Matching a nanobody to an AlpA family regulator

Oily side chains, positive charges and exposed backbone lie side by side at this site on the target, an AlpA family transcriptional regulator from Pseudomonadota. Each has different chemical preferences, and a nanobody must meet them with a single surface. All binding effects described here come from computed structures, with none measured in a laboratory.

Target sequence: MTHINTLPETGFVRERDLIGNAKDAIRGIIPFSHATLWRKVKAEQFPAPVKLSTNVTAWRVEDIRTWISNQV

Starting nanobody sequence: EVQLLESGGGEVQPGGSLRLSCAASGFTVGDYPMSWYRQAPGKQREWVSVILLTDFTVYAESVKGRFTISRDNAKNTLYLQMSSLRAEDTAVYYCAKLVFLGDTGVERYWGQGTLVTVKP

Numbering runs sequentially along each chain, without an antibody scheme. Every substitution is in the nanobody, and each mutant is built from and compared with the working design, the best so far.

1. Nanobody Gly30 and Gly102 make backbone hydrogen bonds to target Arg27 and Lys40 respectively, while Asp103 forms salt bridges with target Arg39 and Lys40. Would you expect glycine 30 to alanine, glycine 102 to histidine and aspartate 103 to glycine to help engagement? Yes, they are predicted to help greatly, and this becomes the working design. His102 packs against and hydrogen-bonds to target Arg39, and the backbones at 102 and 103 both bond to target Lys40. These contacts may outweigh the lost salt bridges, though no substitution can be credited alone.

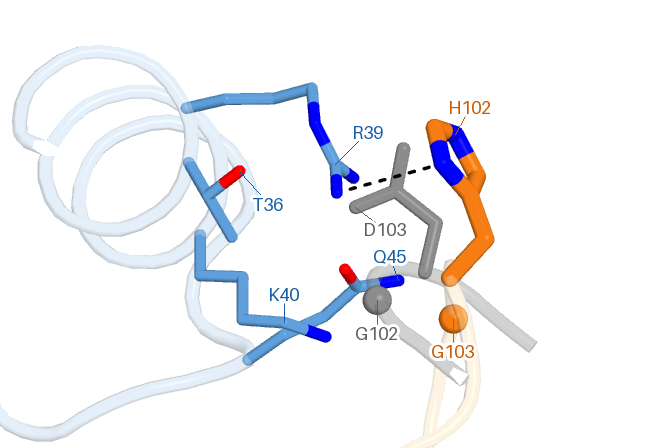
Glycine 102 to histidine and aspartate 103 to glycine near target Arg39 and Lys40, with old side chains gray, new ones orange and target residues blue. Each close-up shows one of several predicted models, with close polar atoms joined by dashes; the text goes by what most predictions agree on, which may be fewer bonds.

2. Nanobody Asp31 pairs with target Arg27, the Thr57 backbone bonds to target Arg65, and Thr104 rests on target Gln45. Is the mutant with aspartate 31 to tyrosine, threonine 57 to tryptophan and threonine 104 to asparagine a poorer binder? No, it is modelled as about equivalent, and the working design stays. Tyr31 packs against target Arg27, perhaps offsetting the lost salt bridge, while Trp57 keeps the backbone bond and Asn104 makes little contact.

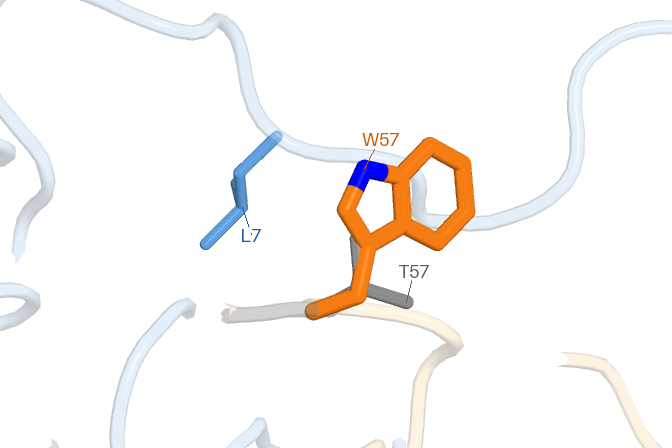
Threonine 57 to tryptophan, with target Leu7.

3. Nanobody Pro33 touches target Pro31, Tyr59 has no consistent partner, and Phe100 lies against target Ile30, Pro31, Phe32, Trp67 and Gln71. Would proline 33 to asparagine, tyrosine 59 to histidine and phenylalanine 100 to isoleucine hurt binding? Yes, they are predicted to hurt badly. No reliable arrangement of the complex emerges. Losing the aromatic ring is a plausible cause, but the other substitutions may contribute.

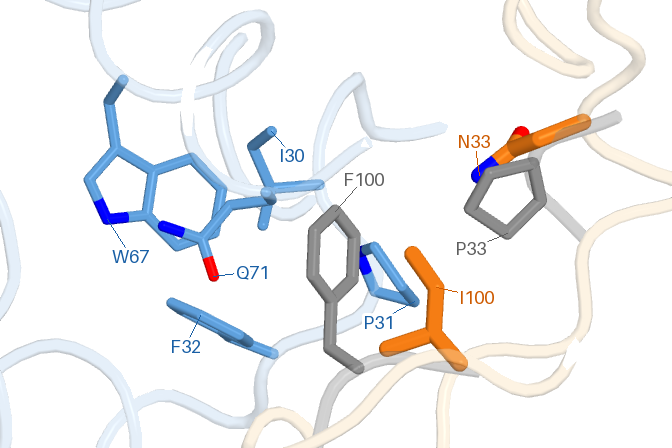
Phenylalanine 100 to isoleucine and proline 33 to asparagine, with target Pro31, Phe32 and Trp67.

4. Nanobody His102 engages target Arg39 and Lys40, and the Gly105 backbone bonds to target Gln71. Which way do histidine 102 to tyrosine and glycine 105 to lysine shift affinity? Sharply downward, by prediction. The nanobody cannot be placed with confidence, possibly because the larger side chains disturb CDR3, its third binding loop.

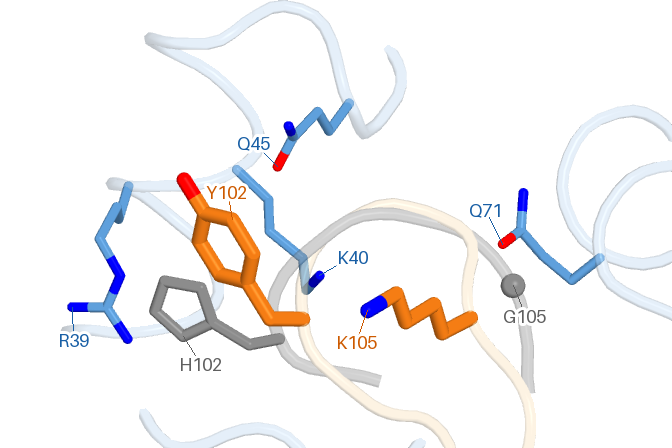
Histidine 102 to tyrosine and glycine 105 to lysine, with target Arg39, Lys40 and Gln71.

5. Nanobody Arg108 only grazes target Gln71 and Val72. Would you expect arginine 108 to tyrosine to help engagement? No, it is predicted to hinder it severely. The binding geometry becomes uncertain, and the arginine's faint contacts do not explain so large a loss.

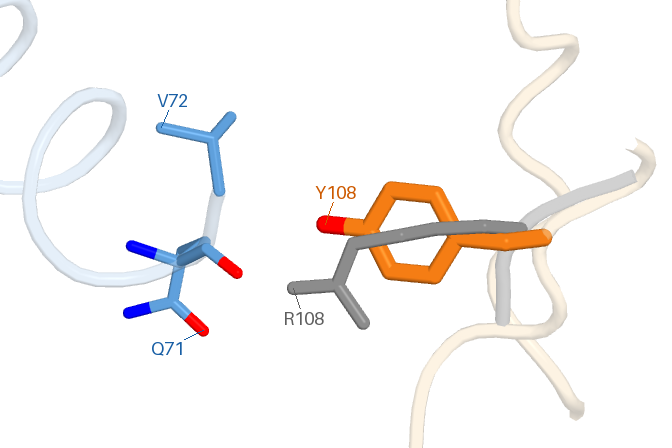
Arginine 108 to tyrosine, laid onto the earlier design's pose beside target Gln71 and Val72.

6. Nanobody Leu52 sits against target Ile29 and Ile68. Is the leucine 52 to methionine mutant a poorer binder? No, it is a better one by prediction, and becomes the working design. Met52 keeps both partners, while nanobody Arg108 gains a hydrogen bond to the target's Gln71 backbone and nearby packing shifts. The flexible, unbranched methionine may fit more easily between the isoleucines.

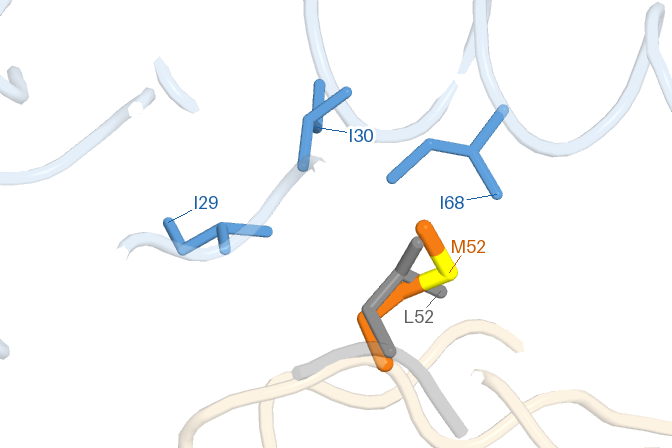
Leucine 52 to methionine, with target Ile29, Ile30 and Ile68.

7. Nanobody Gly105 brushes target Gln71, and Val106 packs against it. Would glycine 105 to lysine and valine 106 to tryptophan hurt binding? Yes, they are predicted to hurt. Trp106 additionally reaches target Pro31, but nanobody Phe100 trades target Trp67 and Gln71 for Phe32, suggesting that the added bulk displaces it.

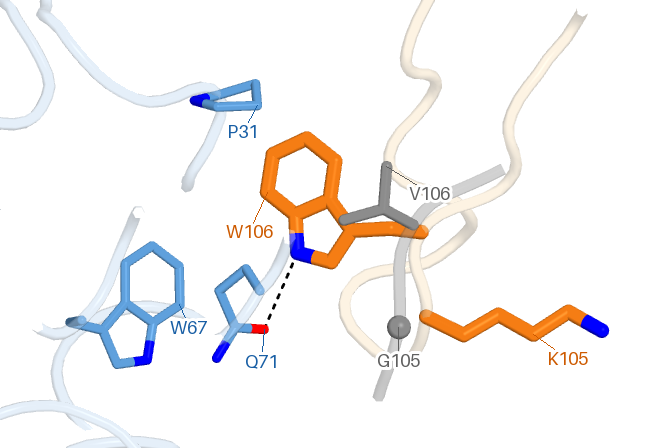
Valine 106 to tryptophan and glycine 105 to lysine, with target Pro31, Trp67 and Gln71.

8. Nanobody Thr54 touches target Arg27 and Gly28, and His102 now holds target Lys40 through a backbone hydrogen bond. In which direction do threonine 54 to valine and histidine 102 to aspartate move affinity? Upward: predicted affinity rises, and both are carried forward. Val54 adds contact with target Ile29, and Asp102 keeps the backbone bond. Better nonpolar packing, a negative charge near the lysine, or both could be responsible.

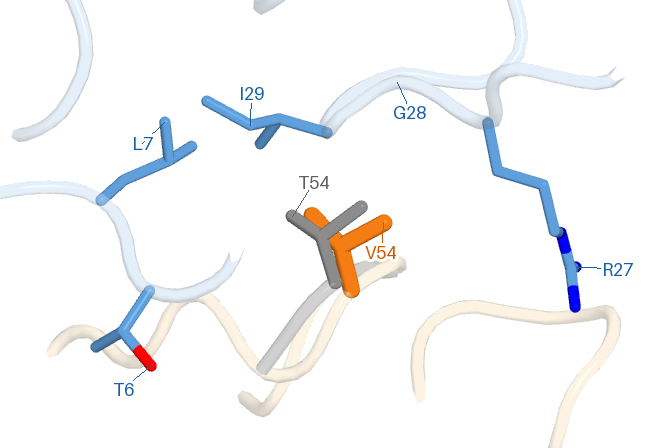
Threonine 54 to valine, with target Arg27, Gly28 and Ile29.

9. Nanobody Leu98 scarcely reaches target Val72, while Val106 rests on target Gln71. Would you expect leucine 98 to asparagine and valine 106 to leucine to help engagement? No, they are expected to hinder it. Asn98 finds no stable partner and Leu106 only skims target Gln71 and Val72, which suggests a looser fit at the target's C-terminus.

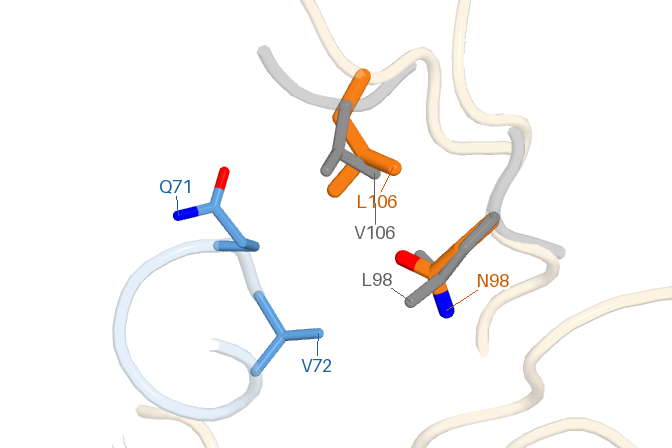
Valine 106 to leucine and leucine 98 to asparagine, with target Gln71 and Val72.

10. Nanobody Val54 covers target Arg27 through Ile29, Val58 meets target Arg65 and Ile68, and the Asp102 backbone bonds to target Lys40. Do valine 54 to isoleucine, valine 58 to leucine and aspartate 102 to glycine make a poorer binder? Yes, it is computed to be poorer. Those contacts persist and Leu58 reaches target Ser69, but nanobody Trp47 loses that serine and Phe56 loses target Ile64. Crowding or the missing charge may be to blame.

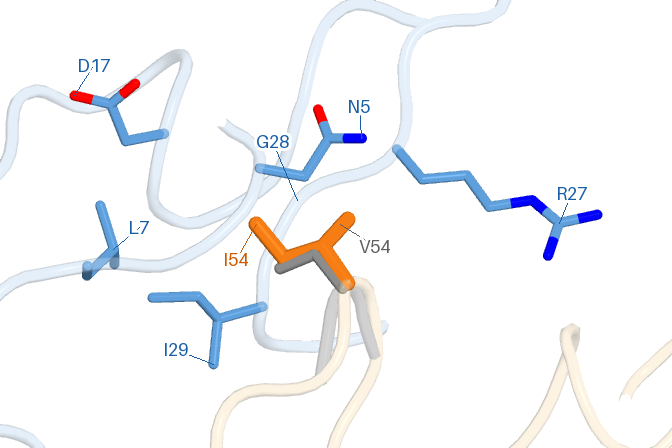
Valine 54 to isoleucine, with target Arg27, Gly28 and Ile29.

11. Nanobody Val54 lies along target Arg27 through Ile29, and Phe100 contacts target Pro31, Trp67 and Gln71. Would valine 54 to leucine and phenylalanine 100 to tyrosine hurt binding? Yes, modelled binding weakens. Leu54 loses target Ile29 and Tyr100 loses target Pro31. The tyrosine bonds to the target's Gln71 backbone as nanobody Arg108 lets go, so there is probably little gain to repay the lost packing.

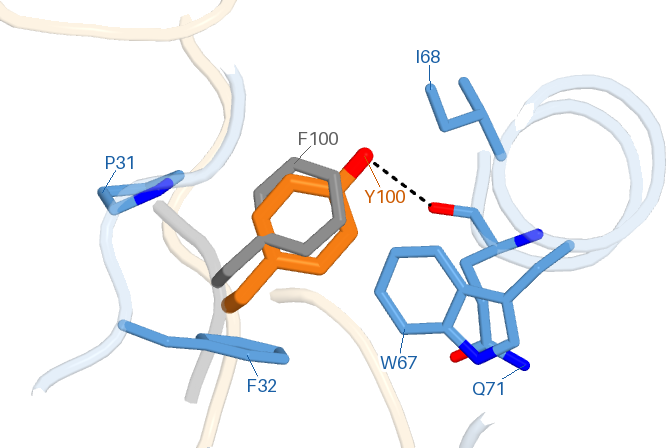
Phenylalanine 100 to tyrosine, with target Pro31, Trp67 and Gln71.

12. Nanobody Phe56 nestles among target Leu7, Ile29, Val61, Ile64, Arg65 and Ile68. Which way does phenylalanine 56 to valine shift affinity? Downward: predicted affinity drops. Val56 retains only target Leu7 and Ile29. Although still hydrophobic, it seems too short to reach the helical side of the pocket.

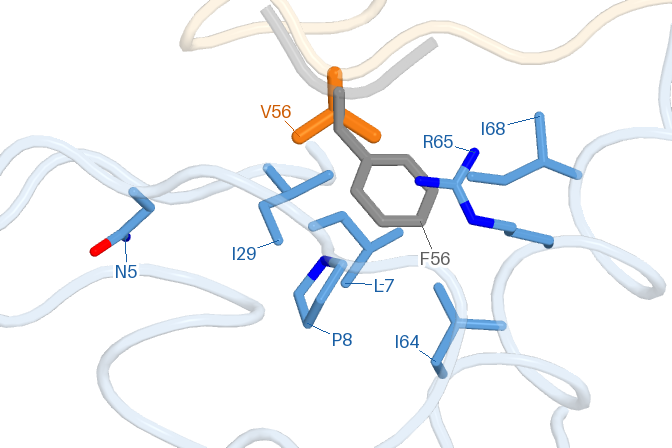
Phenylalanine 56 to valine, with target Leu7, Ile29, Ile64 and Ile68.

13. Nanobody Leu53 pairs backbones with target Ile29 and packs against it and Pro31, while Phe56 fills the pocket between target Leu7 and Ile68. Would you expect leucine 53 to isoleucine and phenylalanine 56 to aspartate to help engagement? No, a large loss is predicted, and no dependable complex results. Burying a charge among oily residues is probably costly, though the isoleucine's effect cannot be separated.

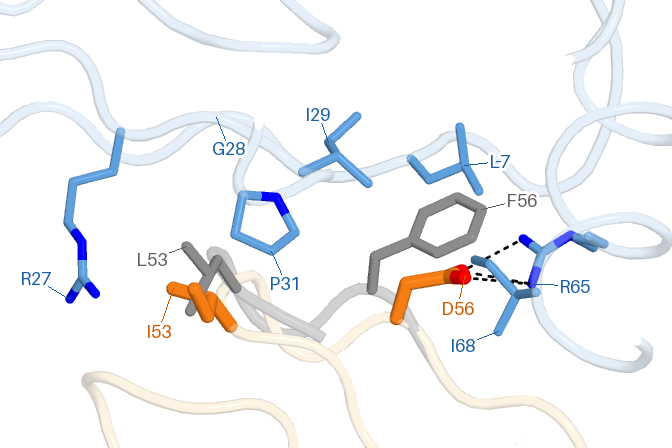
Phenylalanine 56 to aspartate and leucine 53 to isoleucine, with target Leu7, Ile29, Pro31 and Ile68.

14. Nanobody Asp31 forms a salt bridge with target Arg27. Is the aspartate 31 to glutamate mutant a poorer binder? No, it is predicted to be roughly equivalent, so aspartate stays. Glu31 makes the same bridge, which apparently tolerates the extra length.

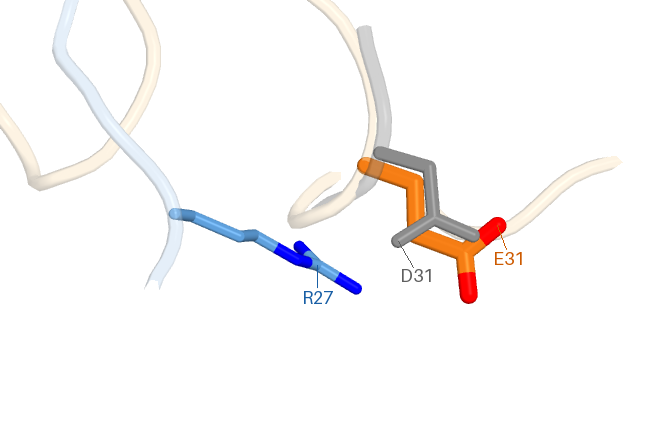
Aspartate 31 to glutamate, with target Arg27.

15. Nanobody Leu53 touches target Ile29 and Pro31, Phe56 occupies its pocket, and Val58 meets target Arg65 and Ile68. Would leucine 53 to lysine, phenylalanine 56 to leucine and valine 58 to leucine hurt binding? Yes, the predicted harm is large. Lys53 loses the backbone pairing and brings positive charge near target Arg27. Leu56 reaches only target Leu7 and Ile29. Repulsion and an underfilled pocket likely outweigh Leu58's added contact with target Ser69.

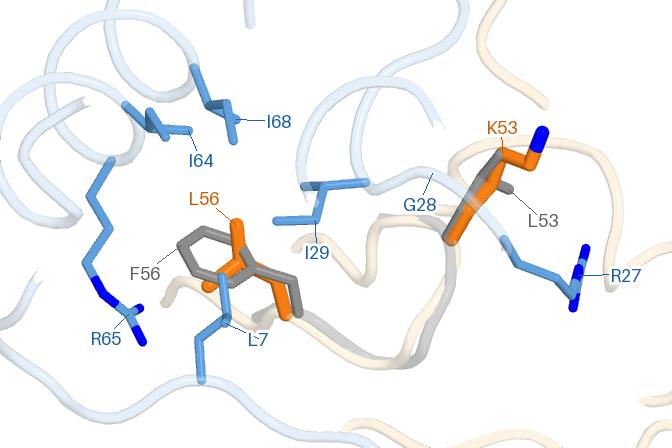
Phenylalanine 56 to leucine and leucine 53 to lysine, with target Leu7, Arg27 and Ile29.

16. Nanobody Phe56 sits in its pocket, Phe100 against target Pro31, Trp67 and Gln71, and Val106 against that same glutamine. In which direction do phenylalanine 56 to tyrosine, phenylalanine 100 to arginine and valine 106 to isoleucine move affinity? Downward: computed affinity falls steeply. Tyr56 hydrogen-bonds to target Arg65 but loses target Val61 and Ile64, Arg100 has no lasting contact, and Ile106 hardly meets the glutamine. Disrupting both aromatic contacts probably explains much of the loss.

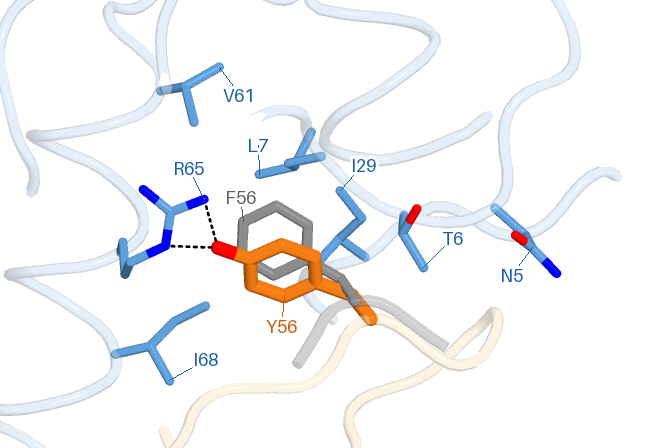
Phenylalanine 56 to tyrosine, with target Leu7, Ile29, Arg65 and Ile68.

The best design overall is mutant 8, predicted to bind far better than the start. It carries Ala30, Met52, Val54, Asp102 and Gly103.

Final sequence: EVQLLESGGGEVQPGGSLRLSCAASGFTVADYPMSWYRQAPGKQREWVSVIMLVDFTVYAESVKGRFTISRDNAKNTLYLQMSSLRAEDTAVYYCAKLVFLDGTGVERYWGQGTLVTVKP

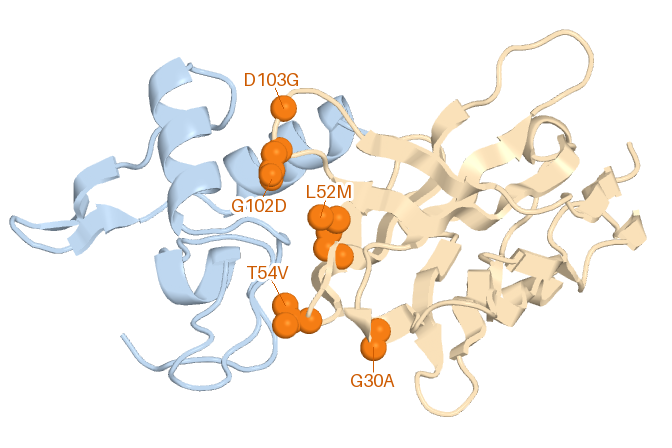
The final complex, with the target pale blue, the nanobody pale orange and side chains that differ from the start as orange spheres.

The predictions favor a hydrophobic interface built around two nanobody phenylalanines: Phe56 in the pocket between target Leu7, Ile29 and the helix bearing Ile68, and Phe100 against target Pro31 and Trp67. The evidence is firmer for Phe56, which is also changed alone. Around them, the favored nanobody has flexible methionine at 52, leucine at 53 pairing backbones with target Ile29, and compact valines at 54, 58 and 106.

At the polar edge, the predictions favor Asp102 and Gly103 offering their backbones to target Lys40, and Arg108 beside the target's C-terminus. Either acidic residue serves at nanobody position 31, opposite target Arg27. They disfavor shrinking Phe56 or putting tyrosine at 108. Judging from combined substitutions only, they also disfavor charge at nanobody positions 53, 56 and 100, and extra bulk at 54, 58, 105 and 106.